Nanobody variants against a bacterial plasmid stabilization protein

A tyrosine projects from a helical face of the target, a bacterial plasmid stabilization protein, with leucines and isoleucines around it and glutamates nearby. All structures and effects on binding described here are computed, and none is measured.

Target sequence: MNYAFHPEALQEYLDGVSWYAHISPRVAEAFILDAEGAIERILTHPRAWPVLEDDVRRCLLKRFPFAIYYCIEDAAITLYAVMHTSRRPGYWRSRTE

Starting nanobody, numbered sequentially along the chain: EVQLVESGGGLVQPGGSLRLSCAASGFSVGLRRMAWFRQAPGKEREFVAESDIGRPTKYGASVVGRFTMSRDDSKNTVYLQMNSLRAEDTAVYYCAAGLPGVDSDEYSYWGQGTLVTVSS

Predicted starting complex, target first:
Amino acid sequence: MNYAFHPEALQEYLDGVSWYAHISPRVAEAFILDAEGAIERILTHPRAWPVLEDDVRRCLLKRFPFAIYYCIEDAAITLYAVMHTSRRPGYWRSRTE
Amino acid sequence: EVQLVESGGGLVQPGGSLRLSCAASGFSVGLRRMAWFRQAPGKEREFVAESDIGRPTKYGASVVGRFTMSRDDSKNTVYLQMNSLRAEDTAVYYCAAGLPGVDSDEYSYWGQGTLVTVSS
Repeated sequence: MNYAFHPEALQEYLDGVSWYAHISPRVAEAFILDAEGAIERILTHPRAWPVLEDDVRRCLLKRFPFAIYYCIEDAAITLYAVMHTSRRPGYWRSRTE
Repeated sequence: EVQLVESGGGLVQPGGSLRLSCAASGFSVGLRRMAWFRQAPGKEREFVAESDIGRPTKYGASVVGRFTMSRDDSKNTVYLQMNSLRAEDTAVYYCAAGLPGVDSDEYSYWGQGTLVTVSS
């Protein structure tokens, strides 16, 4: 199963990498591996997480305070947000248009 | 365990073409900044190409227009297509991986290299 980032979700991922790289390259590496793990879980079991709204589902990272929001469309996955858990949910709604 | 393994090097005549592969394990190339470098005998290592997420591919001045870097995320592999090869392209070619989206010349992982020889 294939996946793609919404452009704003990709930027959120890159912003996370940059923020943790400021702390150290090792922390940034751990963040990337955590995000990779979350994406692998989504691709392996795309329907394992409940639909929250508008066909959007959420998978939490294991080590870092982030969640990946995604939809299943025509046997492909679109990642709509890489959201820090301190942010208010739903800011990404316009991305599903 | 993270590994980068280059392959596809060999002997080729001037004007010929060669395609290098770099297979990654232990991480996803699709979420990383990937690069090719080369080192000719007795010279310093030279930047060849860089592919970063959401950015145009960058090329070294000596190879722009002749080399094309690409990636296949489904095979977790990056490629370097080398056309119009010259004797000056003779070198060991290295694949490298670093943090995506950061303004850095540093790379965390390096392959062992594959030798390309351009000779008649």

That tyrosine, Tyr13, meets the binder's Leu31 in CDR1 and Pro100 in CDR3, while binder Arg32 forms salt bridges with target Glu29 and Glu36. Every swap is in the binder, and each variant is compared with the parent sequence, the best design up to that point.

The first variant is Ser28→Thr + Met34→Ile + Ile53→Val + Tyr107→Phe. Ser28 rests against target Glu36 with a backbone hydrogen bond, Ile53 touches target Leu10, and the other two have no lasting contact. Predicted binding worsens, so the starting design stays. Thr28 keeps the serine's contacts and Val53 reaches target Leu14 as well as Leu10, so the contacts do not explain the loss.

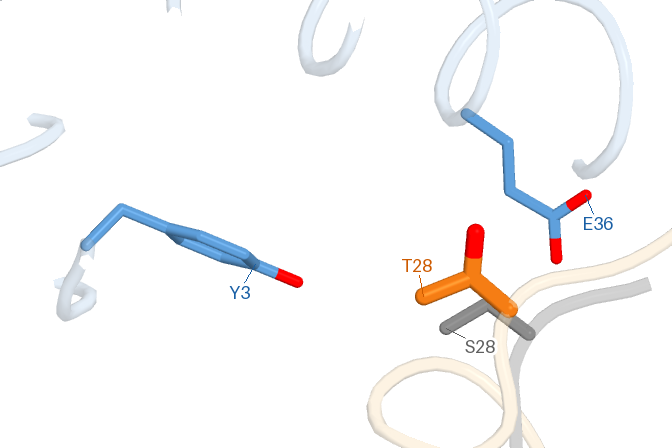
Ser28→Thr beside target Tyr3 and Glu36, with the old side chain gray, the new one orange and target residues blue. In every panel, a dashed line is a polar contact in that particular model; a bond that most other predictions lack is treated as absent in the text.

Leu31→Ile changes a residue that nestles among target Phe5, Tyr13, Glu36 and Ile39 and makes a backbone hydrogen bond to Tyr13. Here the swap sharply lowers predicted binding and is dropped. The binder can no longer be placed reliably on the target. Isoleucine is just as hydrophobic but branches nearer the backbone, which suggests that shape matters at this position.

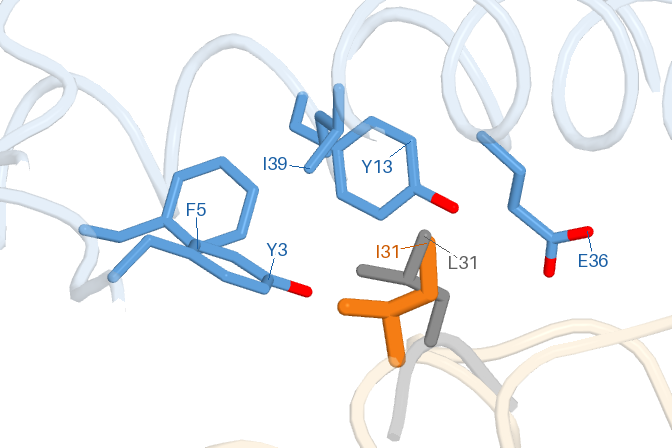
Leu31→Ile among target Tyr3, Phe5, Tyr13, Glu36 and Ile39.

Gly98→Thr + Asp105→Asn alters two CDR3 residues that have no consistent contact with the target. After these swaps, the binder is expected to show a large loss in affinity, and neither is kept. No dependable bound arrangement emerges. The loop may need glycine's flexibility or aspartate's charge to take its shape, but the two effects cannot be separated.

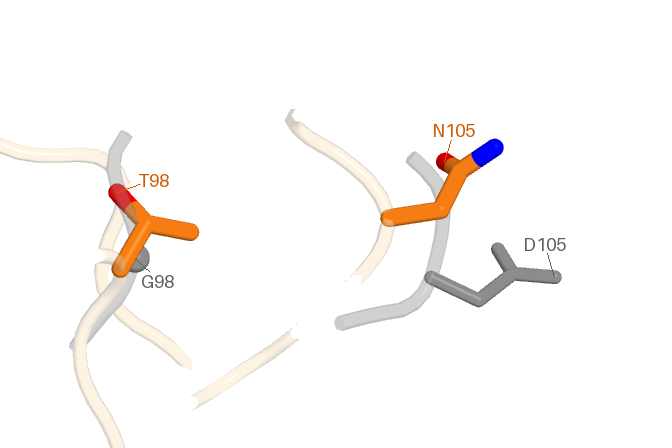
Gly98→Thr + Asp105→Asn laid onto the parent's pose, with no target residue near enough to draw.

Gly54→Met adds a side chain in CDR2, where the glycine only grazes target Leu10. Modelled binding is improved, and this variant becomes the parent sequence. Met54 lies against target Leu10 and Leu14, and the neighboring binder Ile53 now reaches Leu14 too. The flexible, nonpolar methionine probably covers leucine surface that glycine leaves exposed.

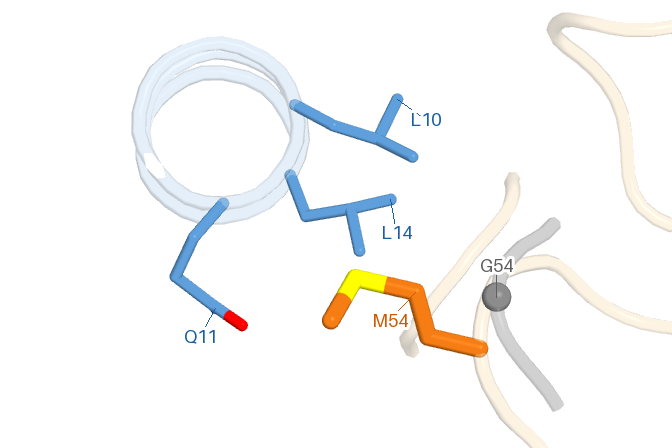
Gly54→Met with target Leu10, Gln11 and Leu14.

In Ser28→Thr + Ser108→Phe, the first serine has a backbone hydrogen bond to target Glu36, and the second, in CDR3, has no regular partner on the target. The predicted outcome is a gain of affinity, and both swaps are carried forward. Thr28 keeps the bond and leans on Glu36, while Phe108 spreads over target Pro25, Arg26 and Glu29. Elsewhere, binder Val102 picks up target Ser18 and binder Leu31 lets go of Glu36. A ring covering proline and the carbon stems of charged residues is a plausible source of the gain, though this variant alone cannot show it.

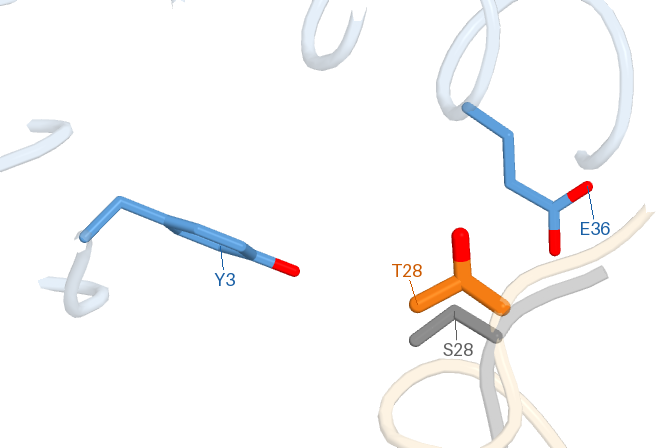
Ser28→Thr next to target Tyr3 and Glu36.

Phe27→Leu + Ile53→Val + Gly101→Ala + Val102→Tyr spans all three loops. Phe27 skims target Glu36, Ile53 sits on target Leu10 and Leu14, Gly101 just reaches Leu14, and Val102 touches target Ser18. Under these swaps, computed binding is better, and all four enter the parent sequence. Leu27 and Val53 keep the earlier contacts, Ala101 settles onto Leu14, and Tyr102 meets target Ala21. Fuller coverage of that helix by CDR3 may account for the gain, but no swap is tested alone.

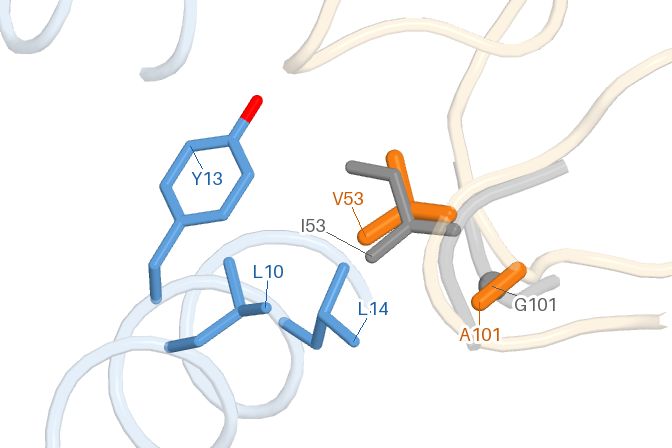
Ile53→Val + Gly101→Ala with target Leu10, Tyr13 and Leu14.

Thr28→Asn + Leu31→Phe replaces the threonine on target Glu36 and the leucine on target Phe5 and Tyr13. Binding is predicted to worsen greatly, and the pair is discarded. Asn28 hydrogen-bonds to target Tyr3, and Phe31 lies against target Tyr3, Phe5 and Leu10. The backbone bonds to Glu36 and Tyr13 are gone, and binder Met54 and Pro100 lose target Leu14 and Tyr13, respectively. The changed CDR1 seems to shift the whole binder.

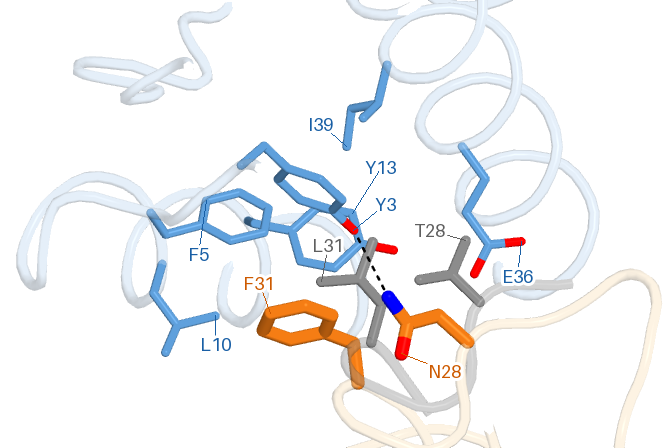
Thr28→Asn + Leu31→Phe among target Tyr3, Phe5, Leu10, Tyr13 and Glu36.

Leu31→Trp changes only the leucine, with its hold on target Phe5 and Tyr13. Here the swap lowers predicted binding by a wide margin, and leucine stays. Trp31 hydrogen-bonds to target Tyr3 and touches Tyr3, Phe5 and Leu10, but leaves Tyr13. Binder Thr28, Met54 and Pro100 lose their packing against target Glu36, Leu14 and Tyr13, respectively. The ring is probably too large for the leucine's place, so its new contacts come at the expense of all three loops.

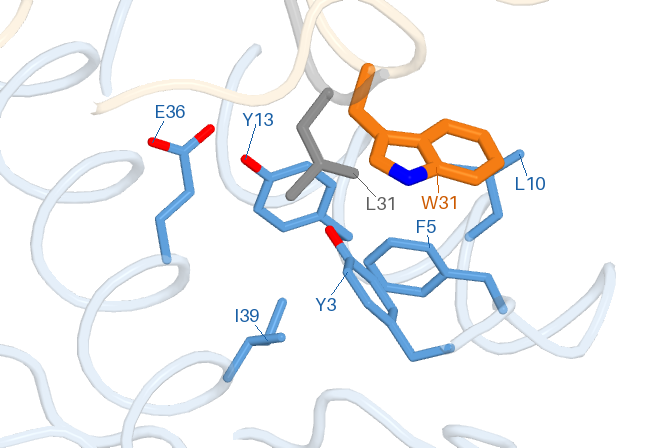
Leu31→Trp among target Tyr3, Phe5, Leu10, Tyr13 and Glu36.

Tyr109→Lys replaces a CDR3 tyrosine that lies along target Glu29 and hydrogen-bonds to it. After the swap, the binder is expected to lose affinity relative to the parent sequence, which is retained. Lys109 hardly reaches Glu29. An opposite charge looks attractive, but a mobile lysine apparently cannot replace a well-placed ring and hydroxyl.

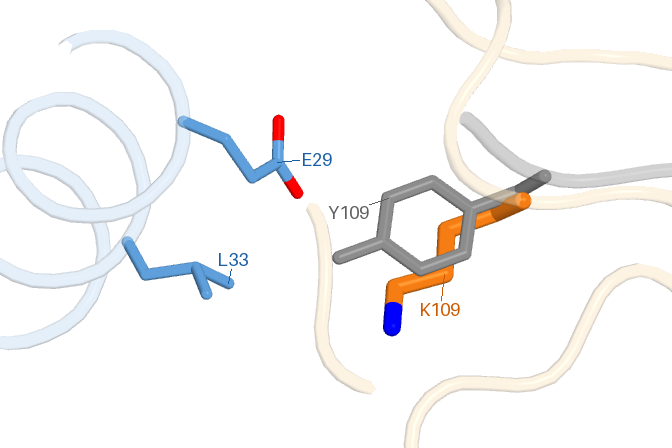
Tyr109→Lys near target Glu29 and Leu33.

Val53→Tyr puts an aromatic ring where valine meets target Leu10 and Leu14. Modelled binding is much reduced, and valine remains. Tyr53 touches both leucines, but binder Met54 loses Leu14. The likely reason is that a bulky residue at 53 crowds its neighbor off the patch they share.

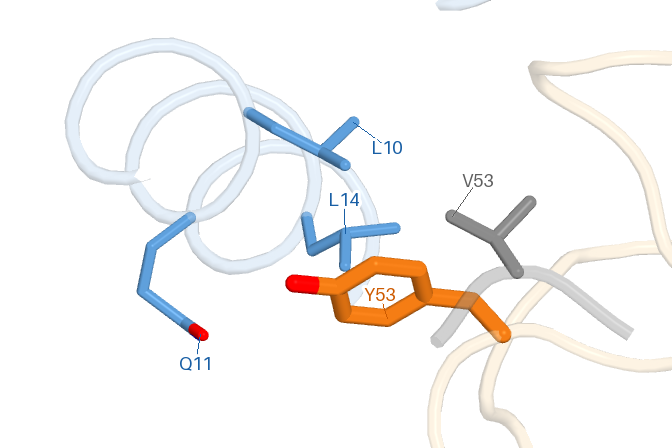
Val53→Tyr with target Leu10, Gln11 and Leu14.

Next comes Thr28→Val + Arg32→Leu + Met54→Phe + Glu106→Trp. Thr28 holds target Glu36, and Arg32 pairs with target Glu29 and Glu36 while resting on Ile32. Met54 covers target Leu10 and Leu14, and Glu106 brushes target Pro25. The predicted outcome is a large loss of affinity, and nothing is carried forward. The binder's position becomes uncertain. Removing the salt bridges is a reasonable suspect, although the other swaps may contribute.

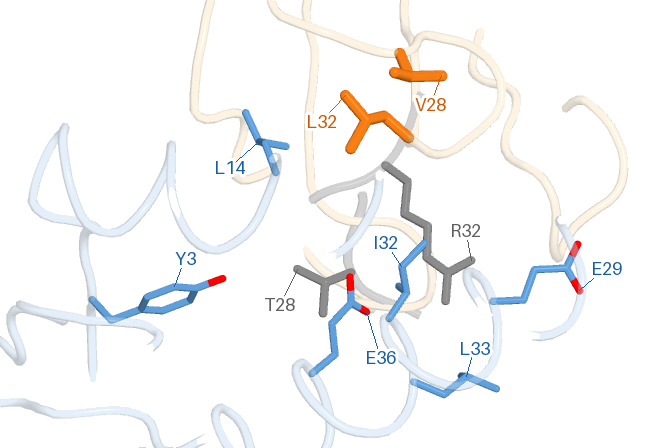
Thr28→Val + Arg32→Leu with target residues including Glu29, Ile32, Leu33 and Glu36.

Thr28→Ser restores the starting residue where threonine touches target Glu36 and makes a backbone hydrogen bond to it. Under this swap, computed binding is essentially unaffected, and the parent sequence keeps Thr28. Serine makes the same contacts, so the extra methyl group seems to add little. This also points to Phe108 as the main source of the earlier gain from Ser28→Thr + Ser108→Phe.

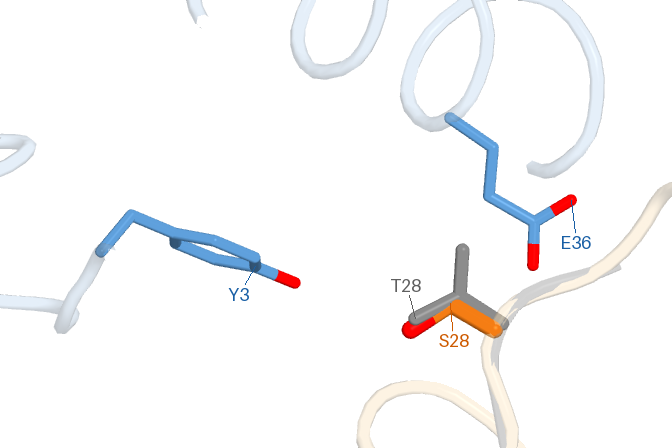
Thr28→Ser beside target Tyr3 and Glu36.

Arg32→Gly + Met54→Val + Tyr102→Gln + Glu106→Leu changes the arginine between the target's glutamates, the methionine on its leucines, the tyrosine on its Ala21 and the glutamate at the edge of its Pro25. Predicted binding worsens severely, and the parent sequence stands. The model settles on no trustworthy complex. Glycine cannot form salt bridges and valine has less reach than methionine, so several losses may add up.

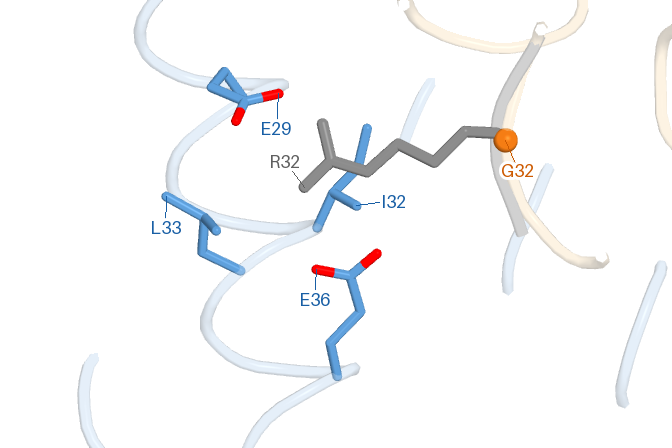
Arg32→Gly laid onto the parent's pose, with target Glu29, Ile32, Leu33 and Glu36.

In Leu27→Ser + Pro100→Thr, the leucine has only a glancing contact with target Glu36, whereas the proline sits among target Tyr13, Leu14, Val17 and Ile32. Here the swaps strongly lower expected binding and are set aside. The binder has no well-defined placement. Proline both fills a nonpolar hollow and stiffens CDR3, so its removal is a likely cause, though a polar residue at 27 could also unsettle CDR1.

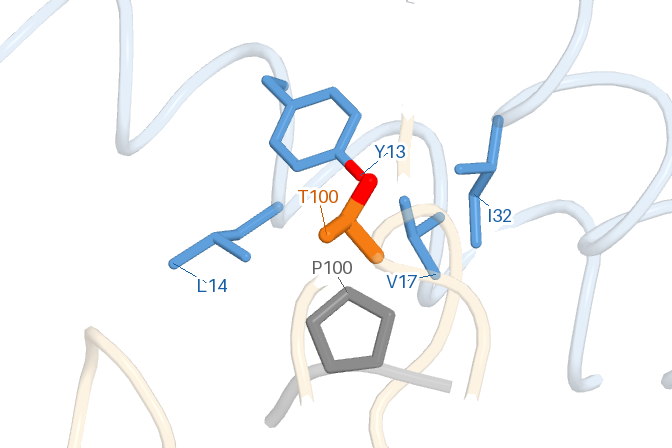
Pro100→Thr laid onto the parent's pose, with target Tyr13, Leu14, Val17 and Ile32.

Leu27→Pro + Leu31→Arg replaces two CDR1 leucines, one skirting target Glu36 and the other seated on target Phe5 and Tyr13. After these swaps, the binder is predicted to have far less affinity than the parent sequence, which stays. Its position is too uncertain to assign contacts. Arginine would bring charge into a largely nonpolar spot, and proline could distort the loop.

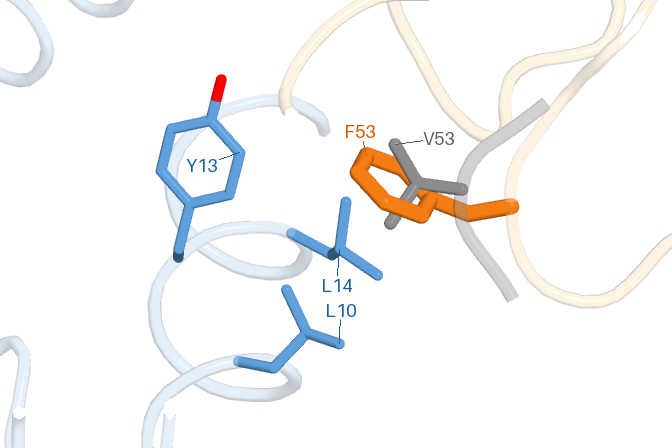
Val53→Phe with target Leu10, Tyr13 and Leu14.



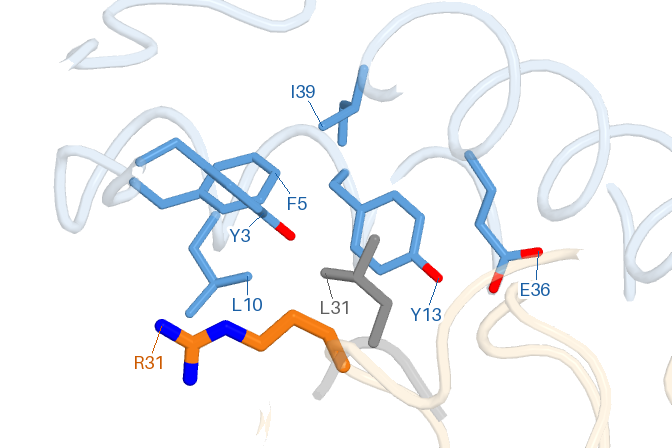
Leu31→Arg laid onto the parent's pose, with target residues including Phe5, Tyr13 and Glu36.

Just before that CDR1 pair in the order of testing comes Val53→Phe + Tyr102→Leu, made from the same parent, where Val53 touches target Leu10 and Leu14 and Tyr102 touches target Ala21. Modelled binding is greatly reduced, and neither swap is kept. Phe53 retains both leucines and Leu102 moves to target Ser18, but binder Met54 and Pro100 lose target Leu14 and Tyr13. The resemblance to Val53→Tyr suggests crowding by the ring, although Leu102 may share the blame.

Gly26→Ile + Leu31→Ala + Tyr102→Ser + Phe108→Tyr alters CDR1 and CDR3. Gly26 lightly touches target Leu33 and Glu36, Leu31 sits on target Phe5 and Tyr13, Tyr102 meets target Ala21, and Phe108 covers target Pro25, Arg26 and Glu29. The predicted outcome is a large loss of affinity, leaving the parent sequence in place. Ile26 gains a backbone hydrogen bond to target Tyr3 and touches Glu40, but Ala31 keeps only its packing on Tyr13, and Ser102 and Tyr108 have no lasting contact. Binder Met54, Leu99 and Pro100 lose target Leu14, Pro25 and Tyr13, respectively, which suggests a broadly displaced interface.

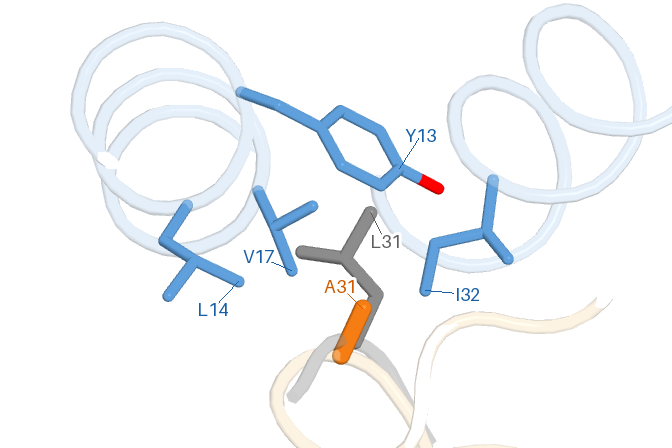
Leu31→Ala with the old binder laid onto the new pose, near target Tyr13, Leu14, Val17 and Ile32.

The best design overall carries Phe27→Leu + Ser28→Thr + Ile53→Val + Gly54→Met + Gly101→Ala + Val102→Tyr + Ser108→Phe. It is predicted to bind far better than the starting nanobody, and its interface is modelled with confidence.

Final sequence: EVQLVESGGGLVQPGGSLRLSCAASGLTVGLRRMAWFRQAPGKEREFVAESDVMRPTKYGASVVGRFTMSRDDSKNTVYLQMNSLRAEDTAVYYCAAGLPAYDSDEYFYWGQGTLVTVSS

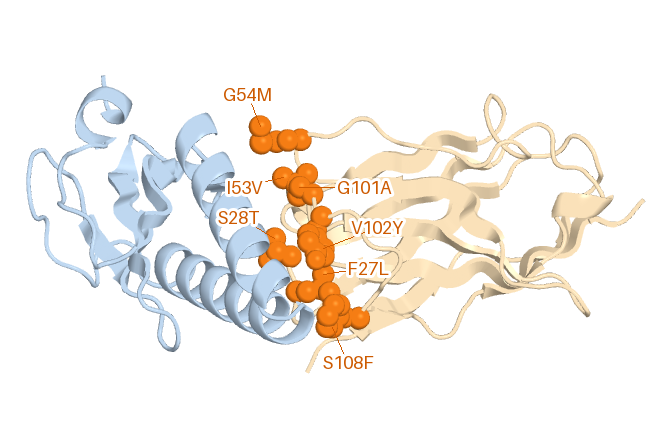
The whole final complex, with the target pale blue, the binder pale orange and side chains that differ from the start as orange spheres.

The predictions favor a binder that surrounds target Tyr13 with closely fitting nonpolar residues, Leu31 and Pro100. The evidence is firmest for Leu31, where isoleucine or tryptophan alone is very costly. They also favor polar partners for the target's glutamates: Tyr109 on Glu29, serine or threonine at 28 on Glu36, and Arg32 between the two. Arg32 and Pro100 are only ever replaced alongside other residues, so their importance is inferred.

Around that core, the predictions favor covering more of the target's helices, with methionine at binder position 54 and a compact aliphatic residue at 53 over Leu10 and Leu14, and phenylalanine at 108 over Pro25, Arg26 and Glu29. Binder Ala101 and Tyr102 belong to a favorable combination. The changes to avoid are a different shape at 31, an aromatic ring at 53, lysine at 109, and combinations that remove Arg32, Pro100, or Gly98 together with Asp105.